The binder covers a largely helical surface of its target, along with the neighbouring loops and the N-terminal segment. Hydrophobic side chains lie among acidic and basic ones across this face. The target is a polymerase beta nucleotidyltransferase domain-containing protein from the Parcubacteria group, and the binder is an antibody Fv, numbered sequentially along each chain. Every structure and binding effect described here is computed, not measured.

Target: MKKPLIIAFGSQVSGIATPASDFDFGVLEKNPLSLADRVAISEHISKKLKLNEDKIDLVDLSSASPLLGFQVAKNGKLIDGERFDFIRFKVRAFKNYADTAKFRRLREKIMLKNHLSRRISVPRKNR

Starting design: VH: EVQLVQSGAEVKKPGSSVKVSCKASGGTFHYAYVSWVRQAPGQGLEWMGAILVTWGTKNYAQKFQGRVTITADESTSTAYMELSSLRSEDTAVYYCARRGWGDSSFDYWGQGTLVTVSS VL: NFMLTQPHSVSESPGKTVTISCTRSSGNIGKLIVQWYQQRPGSAPTTVIYENHKRQSGVPDRFSGSIDSSSNSASLTISGLKTEDEADYYCQSLGTRPRPYIFGGGTKLTVL

Co-folded model of the target and the binder:
């Protein structure tokens, strides 16, 4: 029987959180999370970790960018869910990030080229 | 389709307890979020508490904290609400309402269970 | 904690439009997930609107839900009013930040 994966990430995992910082959690479920699912999961996390629900932020990992999915997989801490499911998520997130890395680097090169061309020929001063 | 069938009406004396059952069919009970809501005669709906079956996570309205216990039995797909230290003002129709994961946040309602508290 | 305030009753003629308000006493209505329930006499409630504005299966499109940040309220609007719409209507917040599952006091809709 499978449970949703709940993975802590972001500033509270990195050790740079402030008292005002939200607590970021990645959630992976078989289907995309509905709004009601998000409420139920926040209640569970609040009870499990003794956090104020107001400080809980959820990210649906089924729709996360390859970069975000990779960061959660690499640096995240498993809070709830089966360890096998977490390992499977990490493998998929790493593969997806690796498979798409070439396109990300090409897009970055194109955007940098466009910004440099605009700075040289048409300085931005009205905007 | 989700259907919810509740236990029958009960007559109770003040100071006793009542346990109402809510048997679910259809959908996946493991993912159910089951709420309990009551309605006193001529009054509105009042949320009492809920259980998220997946983790057994329970939340109770502050008014009922200490008197209400909500549980679930996955083997029978049944949720339970027990209210202790009954008083005459606890006379009401008690409803269960269920939503599941991926059911887009809408609730299915049981038929209601009348609990009458009289001396 | 907060309250959701509804008018006690509203009435309107068949074919007209009625709007039932649900005002949040403190905090921002936009932070809530609001649902609407219809309850006919002697029956269990049924869902008509979920996730602020979505209709439950089988609910006519003359029912609509909306959120108004300026009045800090949710609204259920019923156009083309029919006598079968005569019922009690409740709004509810699904627990968000802050977390209570709270019902409004209910509104009796009378169709004259």
């Amino acid at each position: 029987m499978k449970k949703p994966l709940i993975i802590a990430f972001g500033s509270q995992v990195s050790g740079i959180a402030t008292p005002a910082s939200d607590f970021d959690f990645g959630v992976l479920e078989k289907n995309p999370l509905s709004l009601a699912d998000r409420v139920a999961i926040s209640e569970h996390i609040s009870k499990k970790l003794k956090l104020n629900e107001d400080k809980i932020d959820l990210v649906d990992l089924s729709s996360a960018s390859p970069l975000l999915g990779f960061q959660v997989a690499k640096n995240g801490k498993l809070i709830d869910g089966e360890r096998f499911d977490f390992i499977r998520f990490k493998v998929r997130a790493f593969k997806n990030y690796a498979d798409t890395a070439k396109f990300r680097r090409l897009r970055e090169k194109i955007m940098l080229k466009n910004h440099l061309s605009r700075r040289i020929s048409v300085p931005r001063k009205n905007r | 389709e989700v259907q919810l069938v509740q236990s029958g009406a009960e007559v109770k004396k003040p100071g006793s307890s009542v346990k109402v059952s809510c048997k679910a069919s259809g959908g996946t009970f493991h993912y159910a979020y089951v709420s309990w809501v009551r309605q006193a005669p001529g009054q509105g709906l009042e949320w009492m508490g809920a259980i998220l079956v997946t983790w057994g996570t329970k939340n109770y309205a502050q008014k009922f904290q200490g008197r209400v216990t909500i549980t679930a039995d996955e083997s029978t797909s049944t949720a339970y609400m027990e209210l202790s230290s009954l008083r005459s003002e606890d006379t009401a129709v008690y409803y269960c309402a269920r939503r599941g994961w991926g059911d887009s946040s809408f609730d299915y309602w049981g038929q209601g269970t009348l609990v009458t508290v009289s001396s | 904690n907060f309250m959701l305030t509804q008018p006690h009753s509203v009435s309107e003629s068949p074919g007209k439009t009625v709007t039932i308000s649900c005002t949040r006493s403190s905090g921002n209505i936009g932070k809530l997930i609001v649902q609407w329930y219809q309850q006919r006499p002697g029956s269990a409630p049924t869902t008509v609107i979920y996730e602020n504005h979505k209709r439950q299966s089988g609910v006519p499109d003359r029912f609509s839900g909306s959120i108004d940040s300026s009045s800090n309220s949710a609204s259920l609007t019923i156009s083309g009013l029919k006598t079968e719409d005569e019922a009690d209507y409740y709004c509810q917040s699904l627990g968000t930040r802050p977390r209570p599952y709270i019902f409004g006091g209910g509104t009796k809709l009378t169709v004259l």

Round 1 makes light-chain E51→M in CDR-L2, and the variant is predicted to be about as good a binder as the starting design. The glutamate rests against target L35, whereas methionine only grazes target S34 and A36, and heavy-chain Y33 loses its packing with target A40. The added hydrophobicity seems to find little to bury. The starting design remains the parent sequence.

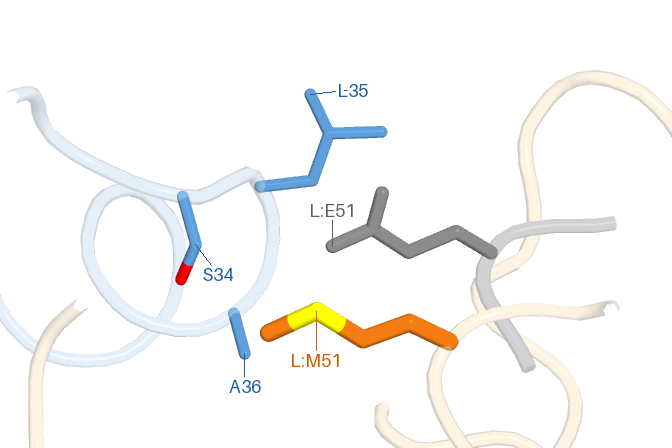
Light-chain E51→M is shown near target S34, L35 and A36, with the old side chain gray, the new one orange and the target residues blue. Throughout, dashed lines are the polar contacts of just the one model drawn; the description keeps to bonds found in a majority of the models.

Round 2 introduces heavy-chain W55→D in CDR-H2, and the Fv is now expected to bind far less readily. Tryptophan lies against target P4, I6, I41 and H44 and hydrogen-bonds to target D80. The aspartate variant cannot be placed reliably, but a short carboxylate probably leaves this hydrophobic patch uncovered and may repel target D80. The mutation is dropped.

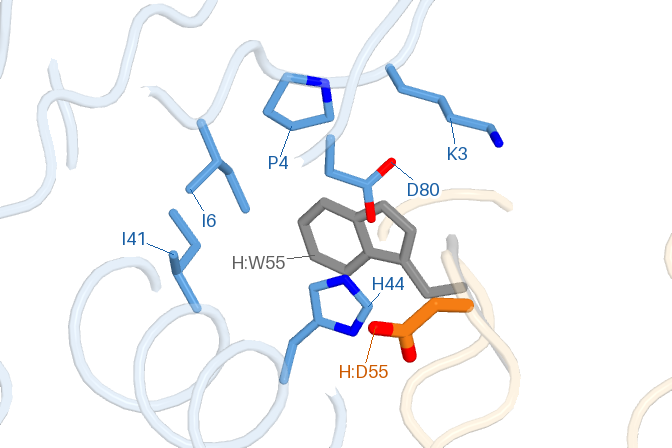
Heavy-chain W55→D is laid onto the earlier design's pose, among target P4, I6, I41, H44 and D80.

Round 3 combines heavy-chain W55→F/W101→M, and the predicted consequence for complex formation is a gain. Phenylalanine keeps the packing with target P4, I6 and H44, gives up I41, and leans on D80 without the hydrogen bond. In CDR-H3, methionine meets target D37, where tryptophan also reached P4, E29 and I41. Smaller hydrophobic residues may let the loops settle more comfortably, though neither mutation can be credited alone. Both enter the parent sequence.

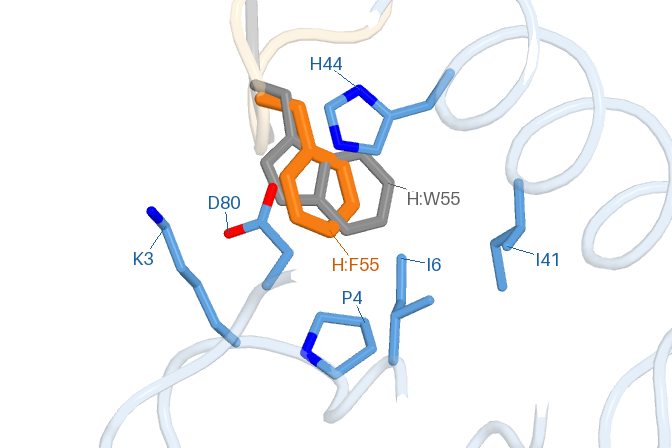
Heavy-chain W55→F is shown with target P4, I6, I41, H44 and D80.

Round 4 tries heavy-chain F55→Y/light-chain T96→N, and modelled binding is about as strong as in the parent sequence. Tyrosine preserves the ring's contacts and adds a hydrogen bond to the backbone of target P4. In CDR-L3, threonine brushes target E53, while asparagine makes no lasting contact. The new hydrogen bond may only repay the cost of taking a hydroxyl out of water. Neither mutation is kept.

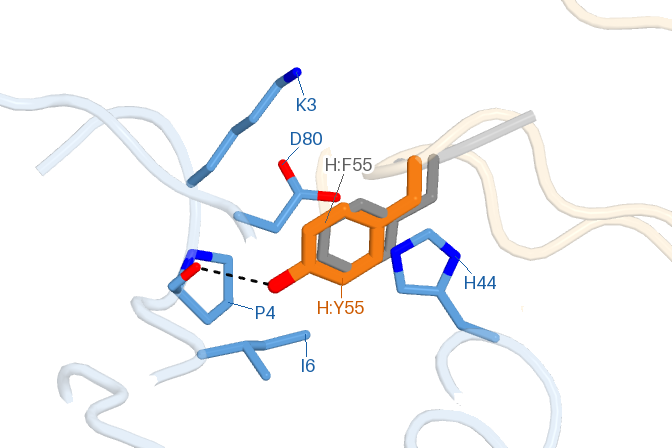
Heavy-chain F55→Y is shown with target P4, I6, H44 and D80.

Round 5 makes heavy-chain N59→H/light-chain G95→S, giving a far worse predicted binder than the parent sequence. The CDR-H2 asparagine hydrogen-bonds to target E43 and K47, and the CDR-L3 glycine just reaches target V39. The variant has no dependable binding geometry. Histidine may fit those polar partners poorly, or serine may strain a loop that relies on glycine's flexibility. Both are discarded.

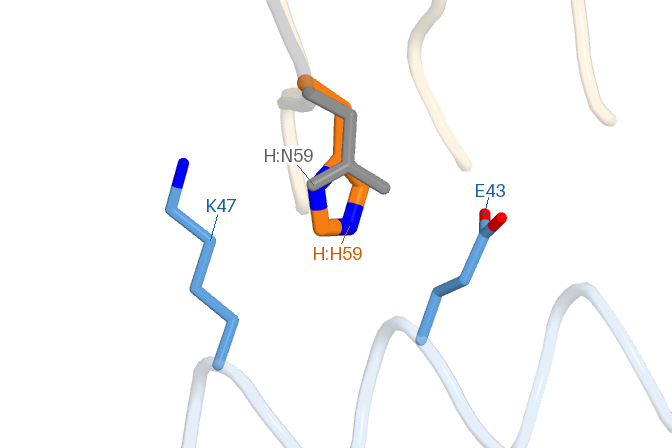
Heavy-chain N59→H is shown beside target E43 and K47.

Round 6 introduces heavy-chain G100→E/light-chain R97→S, and the Fv is now predicted to bind more readily. In CDR-H3, glutamate skims target D37 just as glycine does. In CDR-L3, arginine hydrogen-bonds to the backbone of target E53 and I56 and lies against E53 and D54, while serine keeps only the packing with E53. Elsewhere, heavy-chain F55 gains contact with target K3 and light-chain L94 with target A36, while heavy-chain N59 loses its hydrogen bond to target E43. The local contacts do not explain the gain, which may reflect a small resettling of the Fv. Both mutations are carried forward.

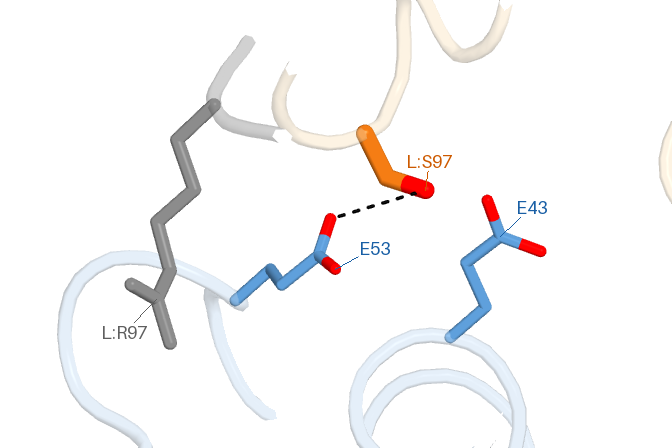
Light-chain R97→S is shown with target E43 and E53, the old binder laid onto the new pose.

Round 7 pairs heavy-chain Y31→S/light-chain I33→Y, and the computed effect on complex formation is a large loss. In the parent sequence, the CDR-H1 tyrosine hydrogen-bonds to the backbone of target M1 and lies along K2 and K30, and the CDR-L1 isoleucine meets target L35. The variant's placement is uncertain. Serine may be too short to reach the target's N-terminus, and the new tyrosine may crowd target L35. Neither is retained.

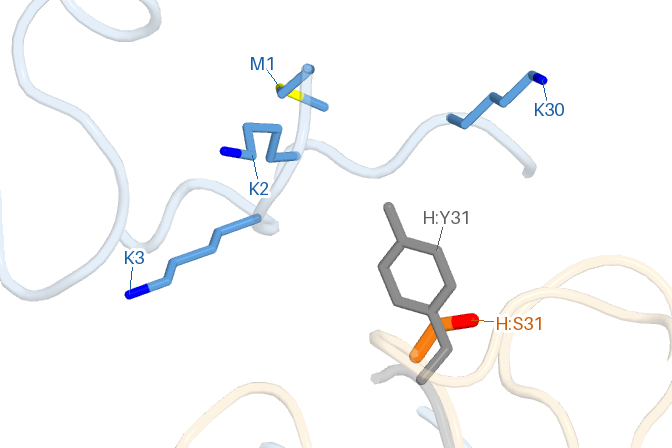
Heavy-chain Y31→S is shown with target M1, K2, K3 and K30.

Round 8 tries light-chain L94→F/T96→H in CDR-L3, and predicted binding is far weaker than in the parent sequence. Leucine sits against target A36, and threonine lightly touches target E53 and D54. No trustworthy complex emerges for the variant, so crowding by the bulkier rings is only a plausible explanation. The parent sequence stands.

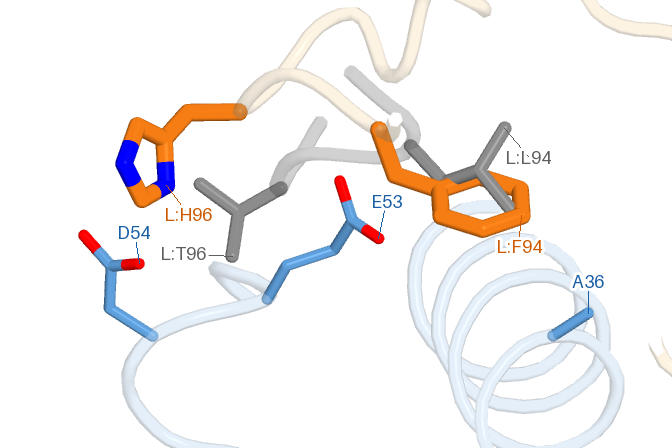
Light-chain L94→F/T96→H is shown with target A36, E53 and D54.

Round 9 makes heavy-chain Y33→A/M101→L, and the variant is modelled as a far worse binder. The CDR-H1 tyrosine covers target A40 and hydrogen-bonds to E43, and alanine does neither. Leucine retains methionine's current contacts with target D37 and I41 and adds P4. The missing tyrosine is therefore the likelier cause, although the pair does not isolate it. Both mutations are dropped.

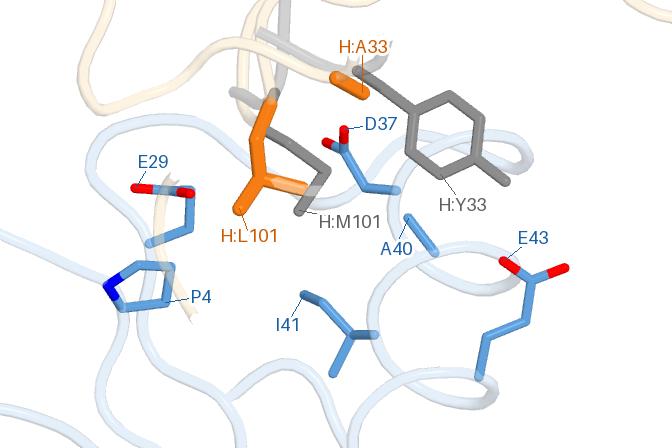
Heavy-chain Y33→A/M101→L is shown with target P4, D37, A40, I41 and E43.

Round 10 introduces light-chain I33→W, and the Fv is now expected to bind far less readily. Tryptophan keeps isoleucine's contact with target L35 and adds S34. New contacts also join heavy-chain T54 to target P4, the heavy-chain D103 backbone to target S34, and light-chain L94 to target V39. However, heavy-chain M101 leaves target I41, light-chain E51 stops packing against target L35, and heavy-chain G102 loses its backbone hydrogen bond to target N31. The large ring appears to shift the interface into a poorer fit, and isoleucine stays.

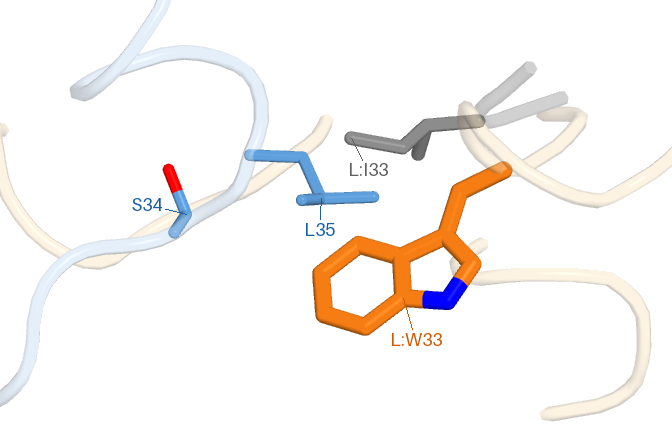
Light-chain I33→W is shown with target S34 and L35, the old binder laid onto the new pose.

Round 11 combines heavy-chain Y33→E/G102→P, and the predicted result for complex formation is a large loss. The tyrosine engages target A40 and E43, and the CDR-H3 glycine's backbone hydrogen-bonds to target N31 and D37. The variant cannot be positioned with confidence. Glutamate would probably repel target E43, while proline restricts the backbone and has no amide hydrogen to donate. Neither is kept.

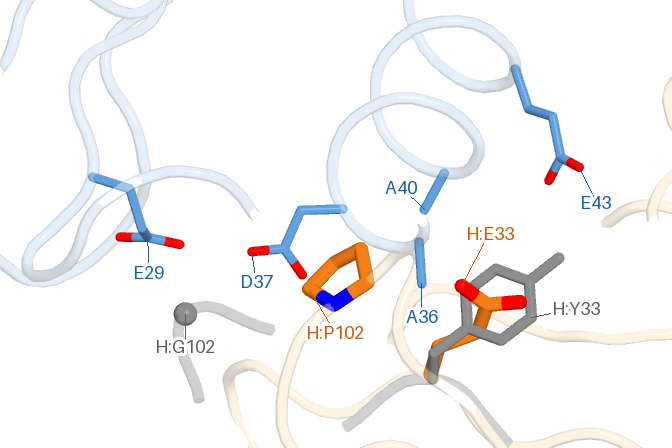
Heavy-chain Y33→E/G102→P is laid onto the earlier design's pose, near target E29, A36, D37, A40 and E43.

Round 12 tries heavy-chain F55→V/G102→S, and computed binding is far weaker than in the parent sequence. Phenylalanine spans target K3, P4, I6, H44 and D80, a patch that valine is probably too small to cover. Serine may also disturb the backbone's approach to target N31 and D37. The variant's contacts are unresolved, and the two effects cannot be separated. Both mutations are discarded.

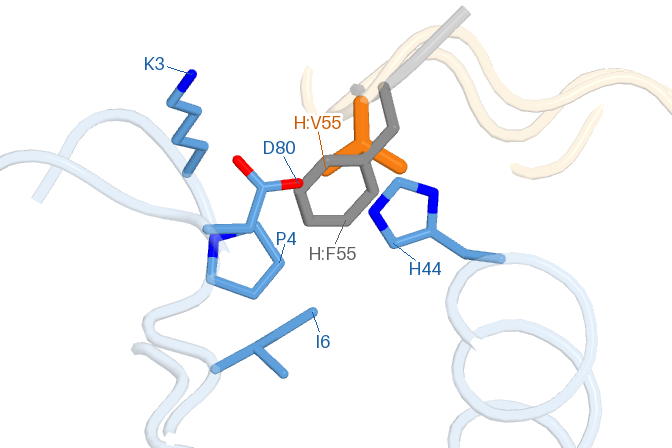
Heavy-chain F55→V is shown with target K3, P4, I6, H44 and D80.

Round 13 makes heavy-chain L52→T/light-chain E51→R, yielding a far worse predicted binder. The CDR-H2 leucine rests on target A40, while the glutamate lies against target L35 and hydrogen-bonds to its backbone. No reliable arrangement is found for the variant. Threonine offers less nonpolar surface, and arginine's side chain cannot accept a hydrogen bond as glutamate's does, so either could contribute. The parent sequence is unchanged.

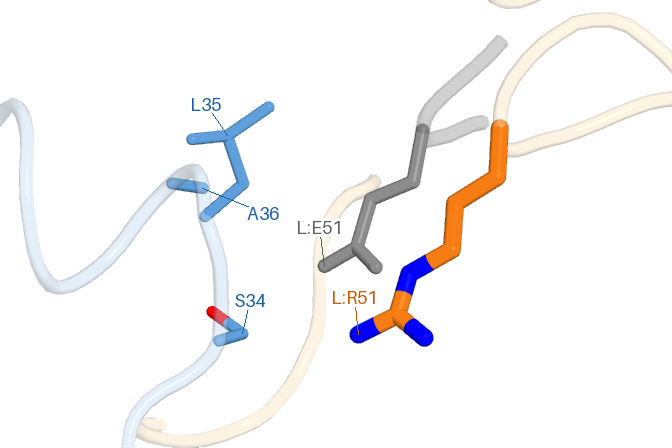
Light-chain E51→R is shown near target S34, L35 and A36.

Round 14 introduces heavy-chain D103→Q in CDR-H3, and the Fv is now predicted to bind more readily. Aspartate has no persistent target contact, glutamine only grazes target N31, and light-chain L94 loses its packing with target A36. These contacts do not account for the gain. One possibility is that removing a negative charge eases the loop's approach to acidic target residues such as E29 and D37. The mutation joins the parent sequence.

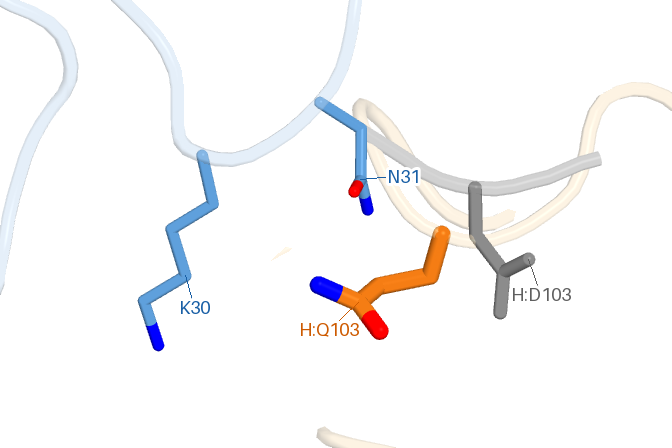
Heavy-chain D103→Q is shown beside target K30 and N31.

Round 15 pairs heavy-chain S104→D/light-chain I33→P, and the modelled consequence for complex formation is a large loss. The CDR-H3 serine has no stable target partner, whereas aspartate hydrogen-bonds to target S34 and the backbone of L35 and A36. Proline touches target L35, as isoleucine does. Heavy-chain Y31, T54 and N59 gain contacts with target K2, P4 and E43, respectively. Against this, heavy-chain Y33 and light-chain Y101 lose their hydrogen bonds to target E43, and light-chain E51 loses its packing with target L35. Those losses, the burial of a charge or strain from proline may outweigh the new bonds. Neither mutation is kept.

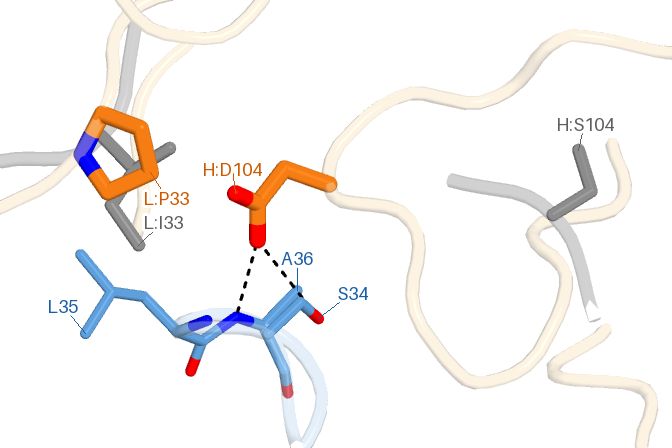
Heavy-chain S104→D/light-chain I33→P is shown with target S34, L35 and A36, the old binder laid onto the new pose.

The best design is the round 14 variant, carrying heavy-chain W55→F/G100→E/W101→M/D103→Q and light-chain R97→S. It is predicted to bind far better than the starting design, with moderate confidence in the modelled interface.

Final design: VH: EVQLVQSGAEVKKPGSSVKVSCKASGGTFHYAYVSWVRQAPGQGLEWMGAILVTFGTKNYAQKFQGRVTITADESTSTAYMELSSLRSEDTAVYYCARREMGQSSFDYWGQGTLVTVSS VL: NFMLTQPHSVSESPGKTVTISCTRSSGNIGKLIVQWYQQRPGSAPTTVIYENHKRQSGVPDRFSGSIDSSSNSASLTISGLKTEDEADYYCQSLGTSPRPYIFGGGTKLTVL

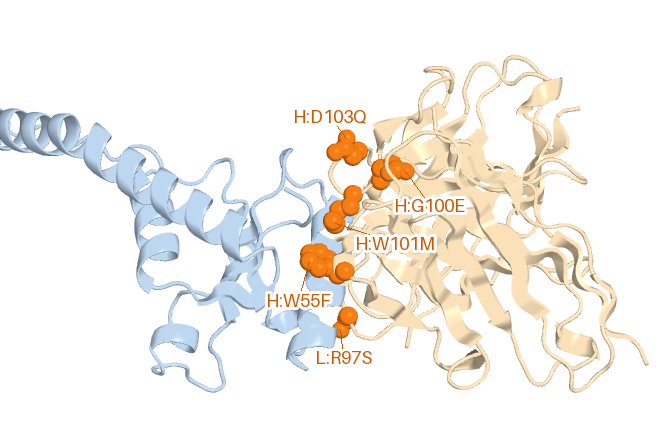
The whole final complex is shown with the target pale blue, the binder pale orange and the side chains that differ from the start as orange spheres.

The predictions favor an aromatic ring at heavy-chain 55 over target P4, I6 and H44, with phenylalanine and tyrosine apparently comparable. Along the target helix, they favor heavy-chain Y33 and L52 covering target A40, with heavy-chain Y33 and light-chain Y101 hydrogen-bonding to target E43. Heavy-chain H30 and Y31 hold the target's N-terminal backbone, and a moderately sized aliphatic residue, light-chain I33, joins light-chain E51 against target L35. In CDR-H3, the favored combination is methionine at 101 against target P4, D37 and I41, glycine at 102 for backbone hydrogen bonds, and neutral glutamine at 103.

The clearest things to avoid are aspartate at heavy-chain 55 and tryptophan at light-chain 33. Paired mutations also argue, less directly, against replacing the CDR-H1 tyrosines or heavy-chain G102, and against enlarging light-chain 94 or 95. Overall, the predictions favor preserving the fit around target L35, A40 and E43 over adding contacts that disturb it.